The starting design was an antibody Fv of 232 residues, modelled against holo-[acyl-carrier-protein] synthase from Actinomycetota. All structures and outcomes described here were computed, and none came from a measured affinity.

Target sequence: MIGLGIDAVEVDRFRRTLARTPGIRARLFTPAELEYVSAKADPAPSLAARFAAREAVMKALGVGLGAFGFHDVSVMVETSGQPRLLVSGRAAELSDAAGVTRWHLSITHVDLVAIAAAAAL

Starting design: VH: EVQLVQSGAEVKKPGESLKISCKGSGYTDDFYLIGWVRQMPGKGLEWMGMILVDFGDKYYSEKFKVQVTISADKSISTAYLQWSSLKASDTAMYYCARRELFGTTAYPYWGQGTLVTVSS VL: DIVMTQTPLSLSVTPGQPASISCRSSQSLQDSGGINLLHWYLQKPGQSPQLLIYEGSNRYSGVPDRFSGSGSGTDFTLKISRVEAEDVGVYYCMQTFGAAITFGQGTKVEIK

The two are predicted to dock like this:
Amino acid sequence: MIGLGIDAVEVDRFRRTLARTPGIRARLFTPAELEYVSAKADPAPSLAARFAAREAVMKALGVGLGAFGFHDVSVMVETSGQPRLLVSGRAAELSDAAGVTRWHLSITHVDLVAIAAAAAL
Amino acid sequence: EVQLVQSGAEVKKPGESLKISCKGSGYTDDFYLIGWVRQMPGKGLEWMGMILVDFGDKYYSEKFKVQVTISADKSISTAYLQWSSLKASDTAMYYCARRELFGTTAYPYWGQGTLVTVSS
Amino acid sequence: DIVMTQTPLSLSVTPGQPASISCRSSQSLQDSGGINLLHWYLQKPGQSPQLLIYEGSNRYSGVPDRFSGSGSGTDFTLKISRVEAEDVGVYYCMQTFGAAITFGQGTKVEIK
Repeated sequence: MIGLGIDAVEVDRFRRTLARTPGIRARLFTPAELEYVSAKADPAPSLAARFAAREAVMKALGVGLGAFGFHDVSVMVETSGQPRLLVSGRAAELSDAAGVTRWHLSITHVDLVAIAAAAAL
Repeated sequence: EVQLVQSGAEVKKPGESLKISCKGSGYTDDFYLIGWVRQMPGKGLEWMGMILVDFGDKYYSEKFKVQVTISADKSISTAYLQWSSLKASDTAMYYCARRELFGTTAYPYWGQGTLVTVSS
Repeated sequence: DIVMTQTPLSLSVTPGQPASISCRSSQSLQDSGGINLLHWYLQKPGQSPQLLIYEGSNRYSGVPDRFSGSGSGTDFTLKISRVEAEDVGVYYCMQTFGAAITFGQGTKVEIK
């Protein structure tokens, strides 16, 4: 295992922030992620988990905010319901340079908190 | 015009707690981070950590991770740096600085500094 | 943490002469768009740090054009074409690529 990152995001704060600044969704999340949550009555937990996933990838690679773009990491949900990371652009370049050949992602949320863990292998 | 105004100088004894503040004004609707930087007397700049104010995410230097707590209250545009138990080695100038989340990662805006003196 | 090494640590300059400060990082500072996450600050005596150059080579608003930044990846240079009395202070490079932000040791510039 080359790296492991974990991050937690407060869901209520995240929801209020999204509501306050509607345009922020497109800056943080890919069109595919936004489409996935479009049918949800309350997308905030799912989007908070996807934000946490980006932070977890940054931690696993040892880079800070701004080293790669928010759209360089996307969470895809397979037909089984299992979430997977899609890593592209500069994030993919950083992953390759670190010797990463695959990623494992685990995400969950409860009423208060969304959590993501990203393992670089 | 973005301005950061820090709380006044502090003279404390070892073992006492302290919370210093960094109040901002002139902000746009953009999302931002507030960072904290220590400068010991006659020494260089050391990044202590930062907070992504709108989301509450915190980032600490490993050196400072267990020594201080960074927090913010967005409703009054104020960030805080806090010690539960000061040591003499905490004597330093402390700066806050601001950057935009989506702009350059440089910190263009800095507070005037808060001098903290810890002595018996 | 990414180690930032500045040279020289001290520089004494005759007014009107050029000055050059080097900053080297322990790893590349380029982000997803090829942007160098390396910035230069000046701390004048008794003052807060002020941003001079961001992202390797961009002058911040209000910074005189005698200041210029160059370099990429791991090797960066700040140049002052003609040093003036108001340029006295300590110059720092700072990287924002890594999870931990780090500064160089500082270069003290004085007038002879």

Numbering runs sequentially along each chain, and binder residues are marked VH or VL. VH Phe31, Phe55 and Phe102 lay against a helical surface that included target Phe14, Thr17, Ile24 and Leu28. VH Leu33 and Leu101 met target Leu65, in a loop whose Gly62 and Gly64 made backbone hydrogen bonds with VL residues 97 to 99. VH Asp57 sat near target Asp7 and Glu55, while CDR-L1 reached target Arg90.

The first trial put tyrosine in place of VL Ile35 in CDR-L1, and the complex was predicted to form far less readily. Isoleucine had made no consistent contact with the target, and the variant could not be placed reliably, so the contacts did not explain the loss. The starting design remained the baseline.

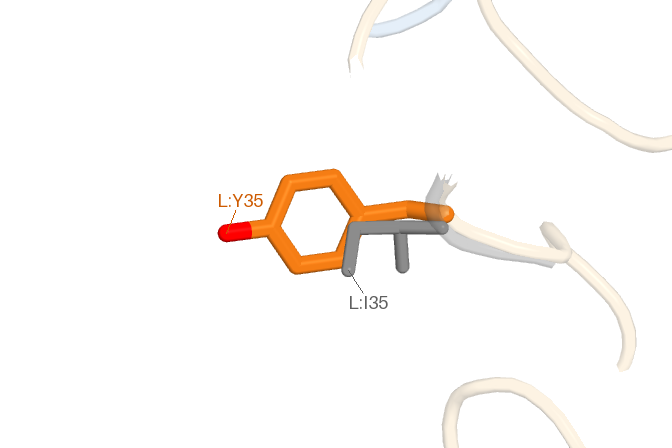
Tyrosine (orange) in place of VL Ile35 (gray), overlaid on the earlier pose, with no target residue (otherwise blue) near enough to be drawn. In every panel, a dashed line is a polar contact in that particular model; some don't hold up in repeat predictions, and the text doesn't count them.

The second trial combined tryptophan in place of VH Phe31 with glutamate in place of VL Ser32. The variant's predicted grip was far looser than the baseline's. The phenylalanine, in CDR-H1, had rested against target Thr17, Thr21 and Ile24, and the serine against target Arg90, but no dependable arrangement emerged afterwards. The larger ring may have crowded its site, although the effects of the two replacements could not be separated.

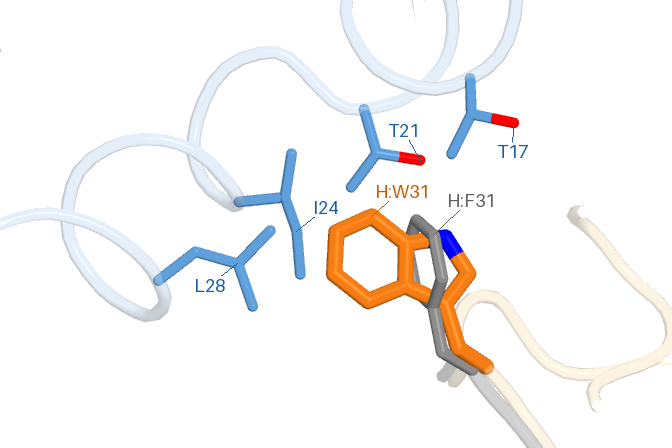
Tryptophan in place of VH Phe31, overlaid on the earlier pose, with target Thr17, Thr21, Ile24 and Leu28.

For asparagine in place of VH Arg99, the third trial, the computed verdict was greatly reduced binding. This CDR-H3 arginine had only grazed target Leu65, yet without it the binder's position became uncertain. It may have supported the shape of its own loop, a role that target contacts would not reveal.

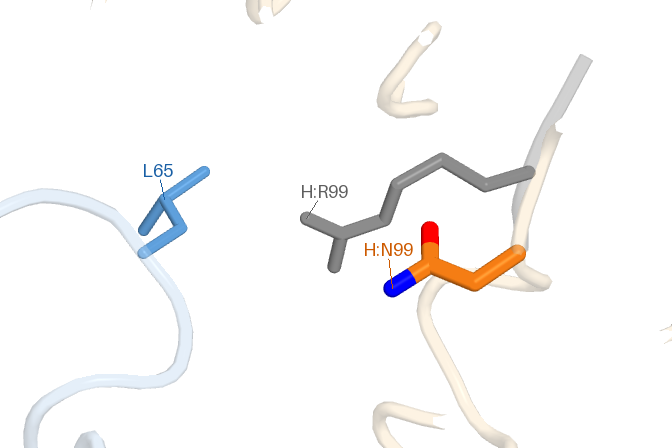
Asparagine in place of VH Arg99, with target Leu65.

With tyrosine in place of VH Phe31 in the fourth trial, the complex was expected to form far less readily. The fit against target Thr17, Thr21 and Ile24 gave way to an unreliable model. Tyrosine adds only a hydroxyl, so this result, like the one involving tryptophan, suggested a site with little room beyond a phenyl ring.

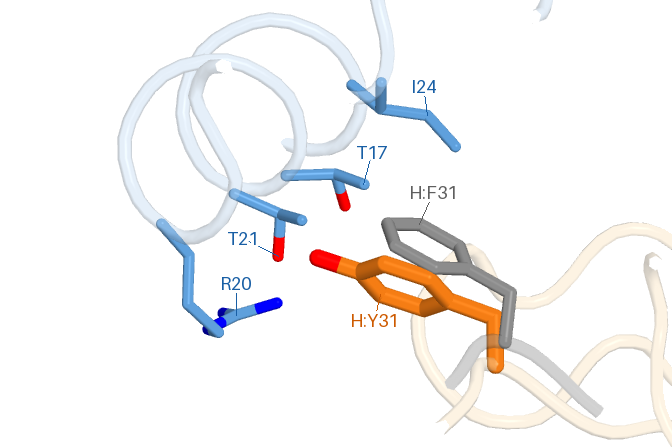
Tyrosine in place of VH Phe31, overlaid on the earlier pose, with target Thr17, Arg20, Thr21 and Ile24.

The fifth trial put glutamate in place of VH Phe102 in CDR-H3, and the modelled grip was about as tight as before. The ring had touched target Ile24, Arg27, Leu28 and Phe70. Glutamate kept only the contact with Arg27 but formed a salt bridge to it, which plausibly paid for the lost hydrophobic surface. The baseline kept phenylalanine.

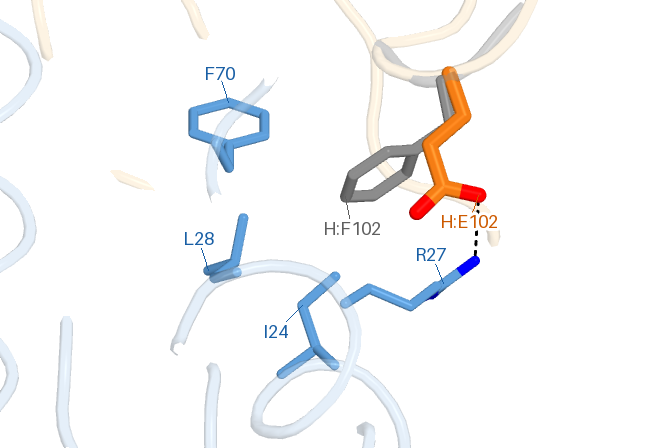
Glutamate in place of VH Phe102, with target Ile24, Arg27, Leu28 and Phe70.

In the sixth trial, the verdict on arginine in place of VL Ala99 was improved predicted binding. This CDR-L3 position kept its backbone hydrogen bond to target Gly62, and now also lay against that glycine and target Lys59. The added surface of the long side chain apparently outweighed the cost of bringing two positive charges close together. This variant became the baseline.

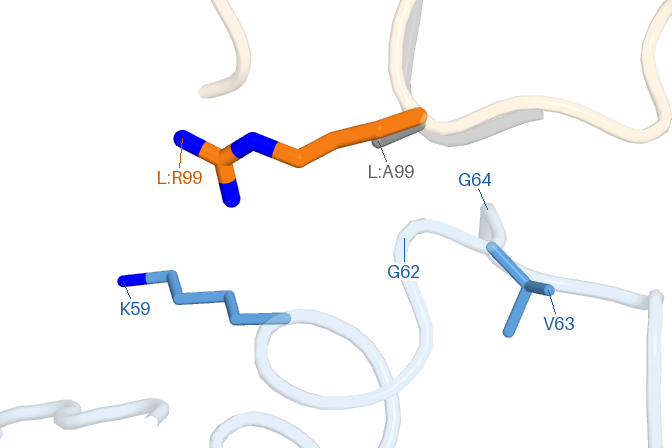
Arginine in place of VL Ala99, with target Lys59, Gly62, Val63 and Gly64.

The seventh trial put proline in place of VH Phe31, upon which the modelled complex formed less readily. The binder shifted, and proline met target Phe70 instead of Thr17, Thr21 and Ile24. VH Phe55 picked up target Ile24, while VH Thr105 lost target Gly66. The small, rigid residue probably could not make up for the ring's packing, and the baseline stood.

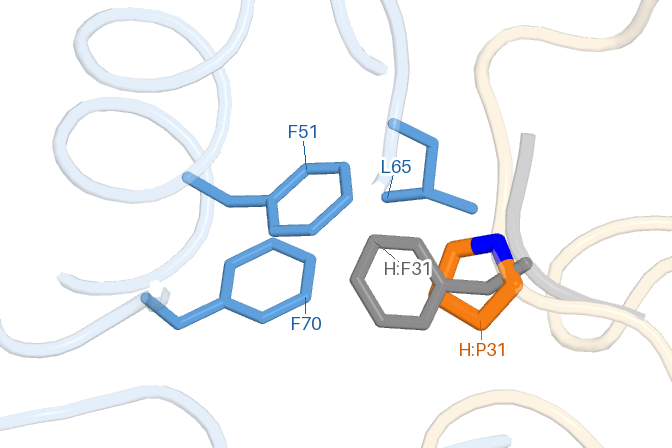
Proline in place of VH Phe31, with the earlier binder overlaid on the new pose beside target Phe51, Leu65 and Phe70.

Methionine in place of VL Phe97, the eighth trial, left the predicted grip no tighter or looser to speak of. Contacts with target Val63 and Leu94 disappeared, but the backbone hydrogen bond to target Gly64 survived. The main chain may therefore have mattered more than the ring at this CDR-L3 position. The replacement was not carried forward.

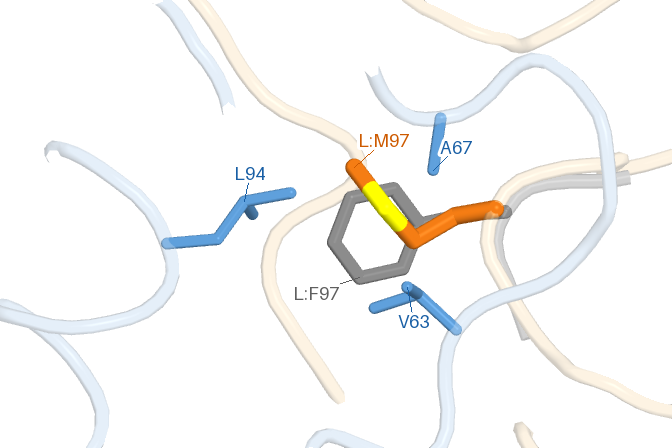
Methionine in place of VL Phe97, with target Val63, Ala67 and Leu94.

The ninth trial put arginine in place of VH Leu33, and the computed verdict was much weaker binding. This CDR-H1 leucine had sat against target Leu65, whereas the variant found no trustworthy placement. A long, charged side chain was probably hard to accommodate at a hydrophobic contact, where it would have to give up its surrounding water.

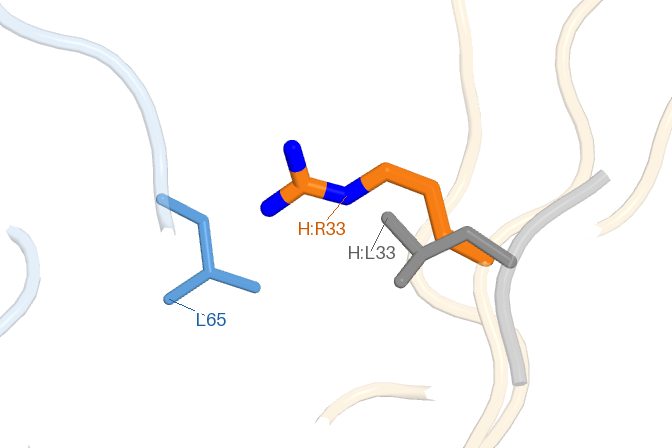
Arginine in place of VH Leu33, with target Leu65.

With histidine in place of VL Gly33 in the tenth trial, the complex was predicted to form about as readily. A glancing contact with target Glu93 was exchanged for one with target Arg90, and VH Thr105 lost touch with target Gly66. This CDR-L1 position seemed too peripheral for histidine to add much, and glycine stayed.

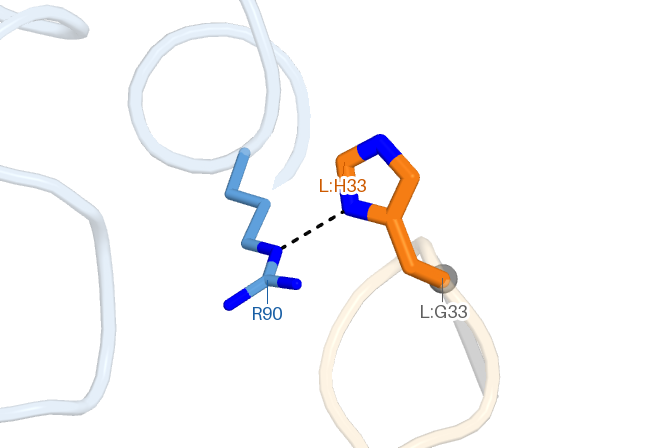
Histidine in place of VL Gly33, with target Arg90.

The eleventh trial put glutamine in place of VH Phe102, and the predicted grip was far looser. In this baseline the ring had covered target Ile24, Arg27 and Phe70, of which glutamine retained only Arg27. VH Leu52 gained contact with target Phe51, but VL Leu37 left target Ala67 and VL Gly98 lost its backbone bond to target Gly64. The similarly sized glutamate had been tolerated on the earlier baseline, which suggested that giving up the ring was affordable when a salt bridge compensated.

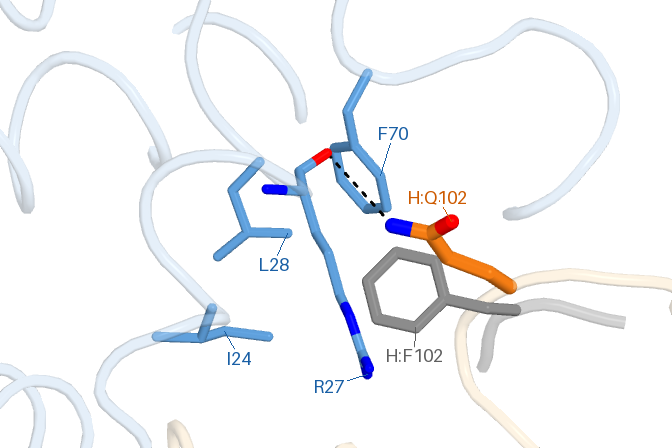
Glutamine in place of VH Phe102, with target Ile24, Arg27, Leu28 and Phe70.

The twelfth trial combined proline in place of VH Phe31 with arginine in place of VH Asp57. The verdict was greatly improved predicted binding. The aspartate, in CDR-H2, had faced the like charges of target Asp7 and Glu55. Arginine formed salt bridges with both, hydrogen-bonded to the backbone of target Ala8 and lay against target Phe51, though it also approached the positive target Lys59. Proline kept only target Ile24 from the phenylalanine's contacts. Elsewhere, VH Phe55 reached target Ile24, VH Lys74 met target Arg20, and VL Arg99 bonded to the backbone of target Val63.

Proline alone had done worse against the same baseline, so the gain pointed to the charge reversal, which presumably turned repulsion into attraction. Arginine was not tried alone, leaving open whether proline helped in its company. Both replacements entered the baseline.

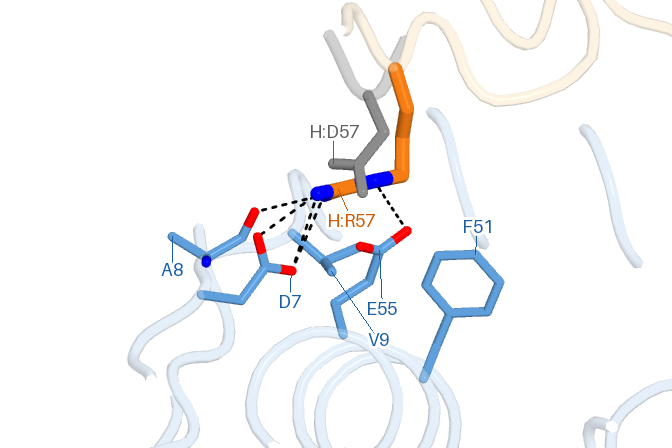
Arginine in place of VH Asp57, with target Asp7, Ala8, Val9, Phe51 and Glu55.

The thirteenth trial put threonine in place of VH Gly56 and tyrosine in place of VH Phe102, and the complex was expected to form less readily. Threonine settled against target Arg13, which the CDR-H2 glycine had only brushed. Tyrosine held target Arg27 and Phe70 but lost Leu28. VH Lys74 also parted from target Arg20, and VL Gly33 lost a backbone hydrogen bond to target Glu93. Either a hydroxyl on a hydrophobic patch or the loss of glycine's flexibility could have been responsible, and neither replacement was kept.

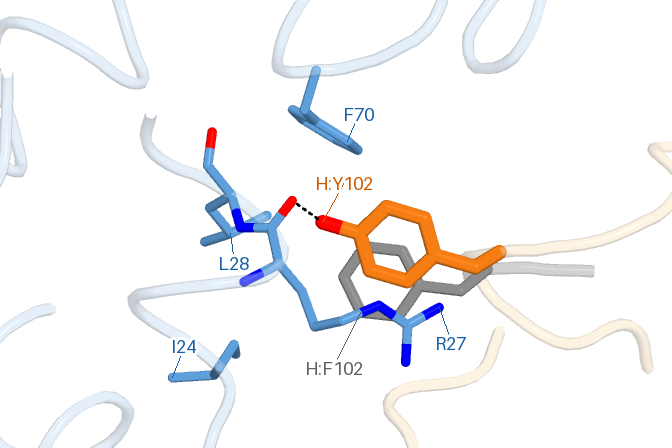
Tyrosine in place of VH Phe102, with target Ile24, Arg27, Leu28 and Phe70.

With valine in place of VL Asp31 in the fourteenth trial, the modelled grip was tighter. In the baseline this CDR-L1 aspartate had rested on target Leu94, and valine extended the contact to target Ala67 and Arg90. A branched hydrophobic side chain seemed to suit this surface well enough to offset losing the bond from VL Gly33 to target Glu93. The replacement was kept.

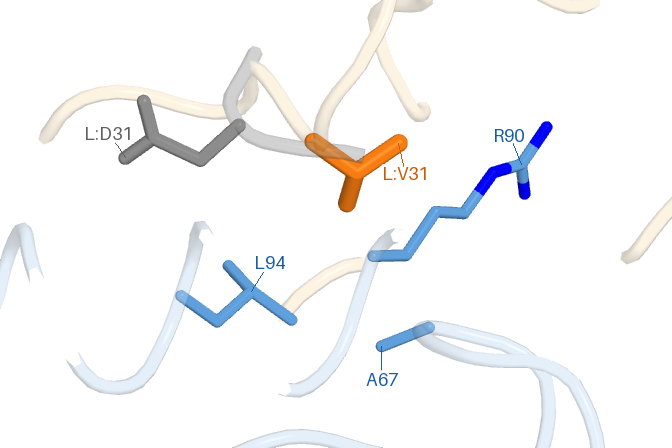
Valine in place of VL Asp31, with target Ala67, Arg90 and Leu94.

That variant was the best of the series, carrying VH Pro31 and Arg57 with VL Val31 and Arg99. It was predicted to bind far better than the start, and its interface was modelled with confidence. In that model VH Arg57 retained its salt bridge to target Asp7, though not to Glu55, and VH Asp30 paired with target Arg27.

Final design: VH: EVQLVQSGAEVKKPGESLKISCKGSGYTDDPYLIGWVRQMPGKGLEWMGMILVDFGRKYYSEKFKVQVTISADKSISTAYLQWSSLKASDTAMYYCARRELFGTTAYPYWGQGTLVTVSS VL: DIVMTQTPLSLSVTPGQPASISCRSSQSLQVSGGINLLHWYLQKPGQSPQLLIYEGSNRYSGVPDRFSGSGSGTDFTLKISRVEAEDVGVYYCMQTFGRAITFGQGTKVEIK

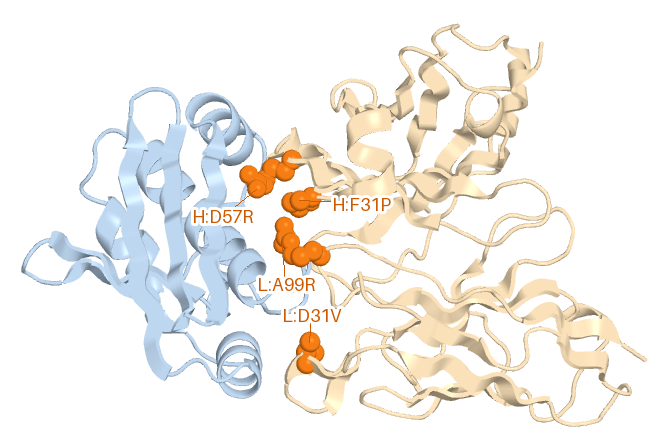
The whole final complex, with the target pale blue, the binder pale orange and side chains that differ from the start as orange spheres.

Against this target, the predictions favored a long, positive side chain at VH 57, facing the acidic patch around target Asp7. They also favored a small hydrophobic residue at VL 31, beside target Ala67 and Leu94, and arginine over alanine at VL 99. The target loop from Gly62 to Ala67 was held by CDR-L3 backbone hydrogen bonds and by leucines at VH 33 and 101. VH 102 did best with phenylalanine, or with a glutamate able to pair with target Arg27, while proline at VH 31 succeeded only alongside VH Arg57. The predictions argued against rings larger than phenylalanine's at VH 31, arginine at VH 33 and glutamine at VH 102. They also favored leaving VH Arg99 and VL Ile35 alone, however little those residues first appeared to touch the target.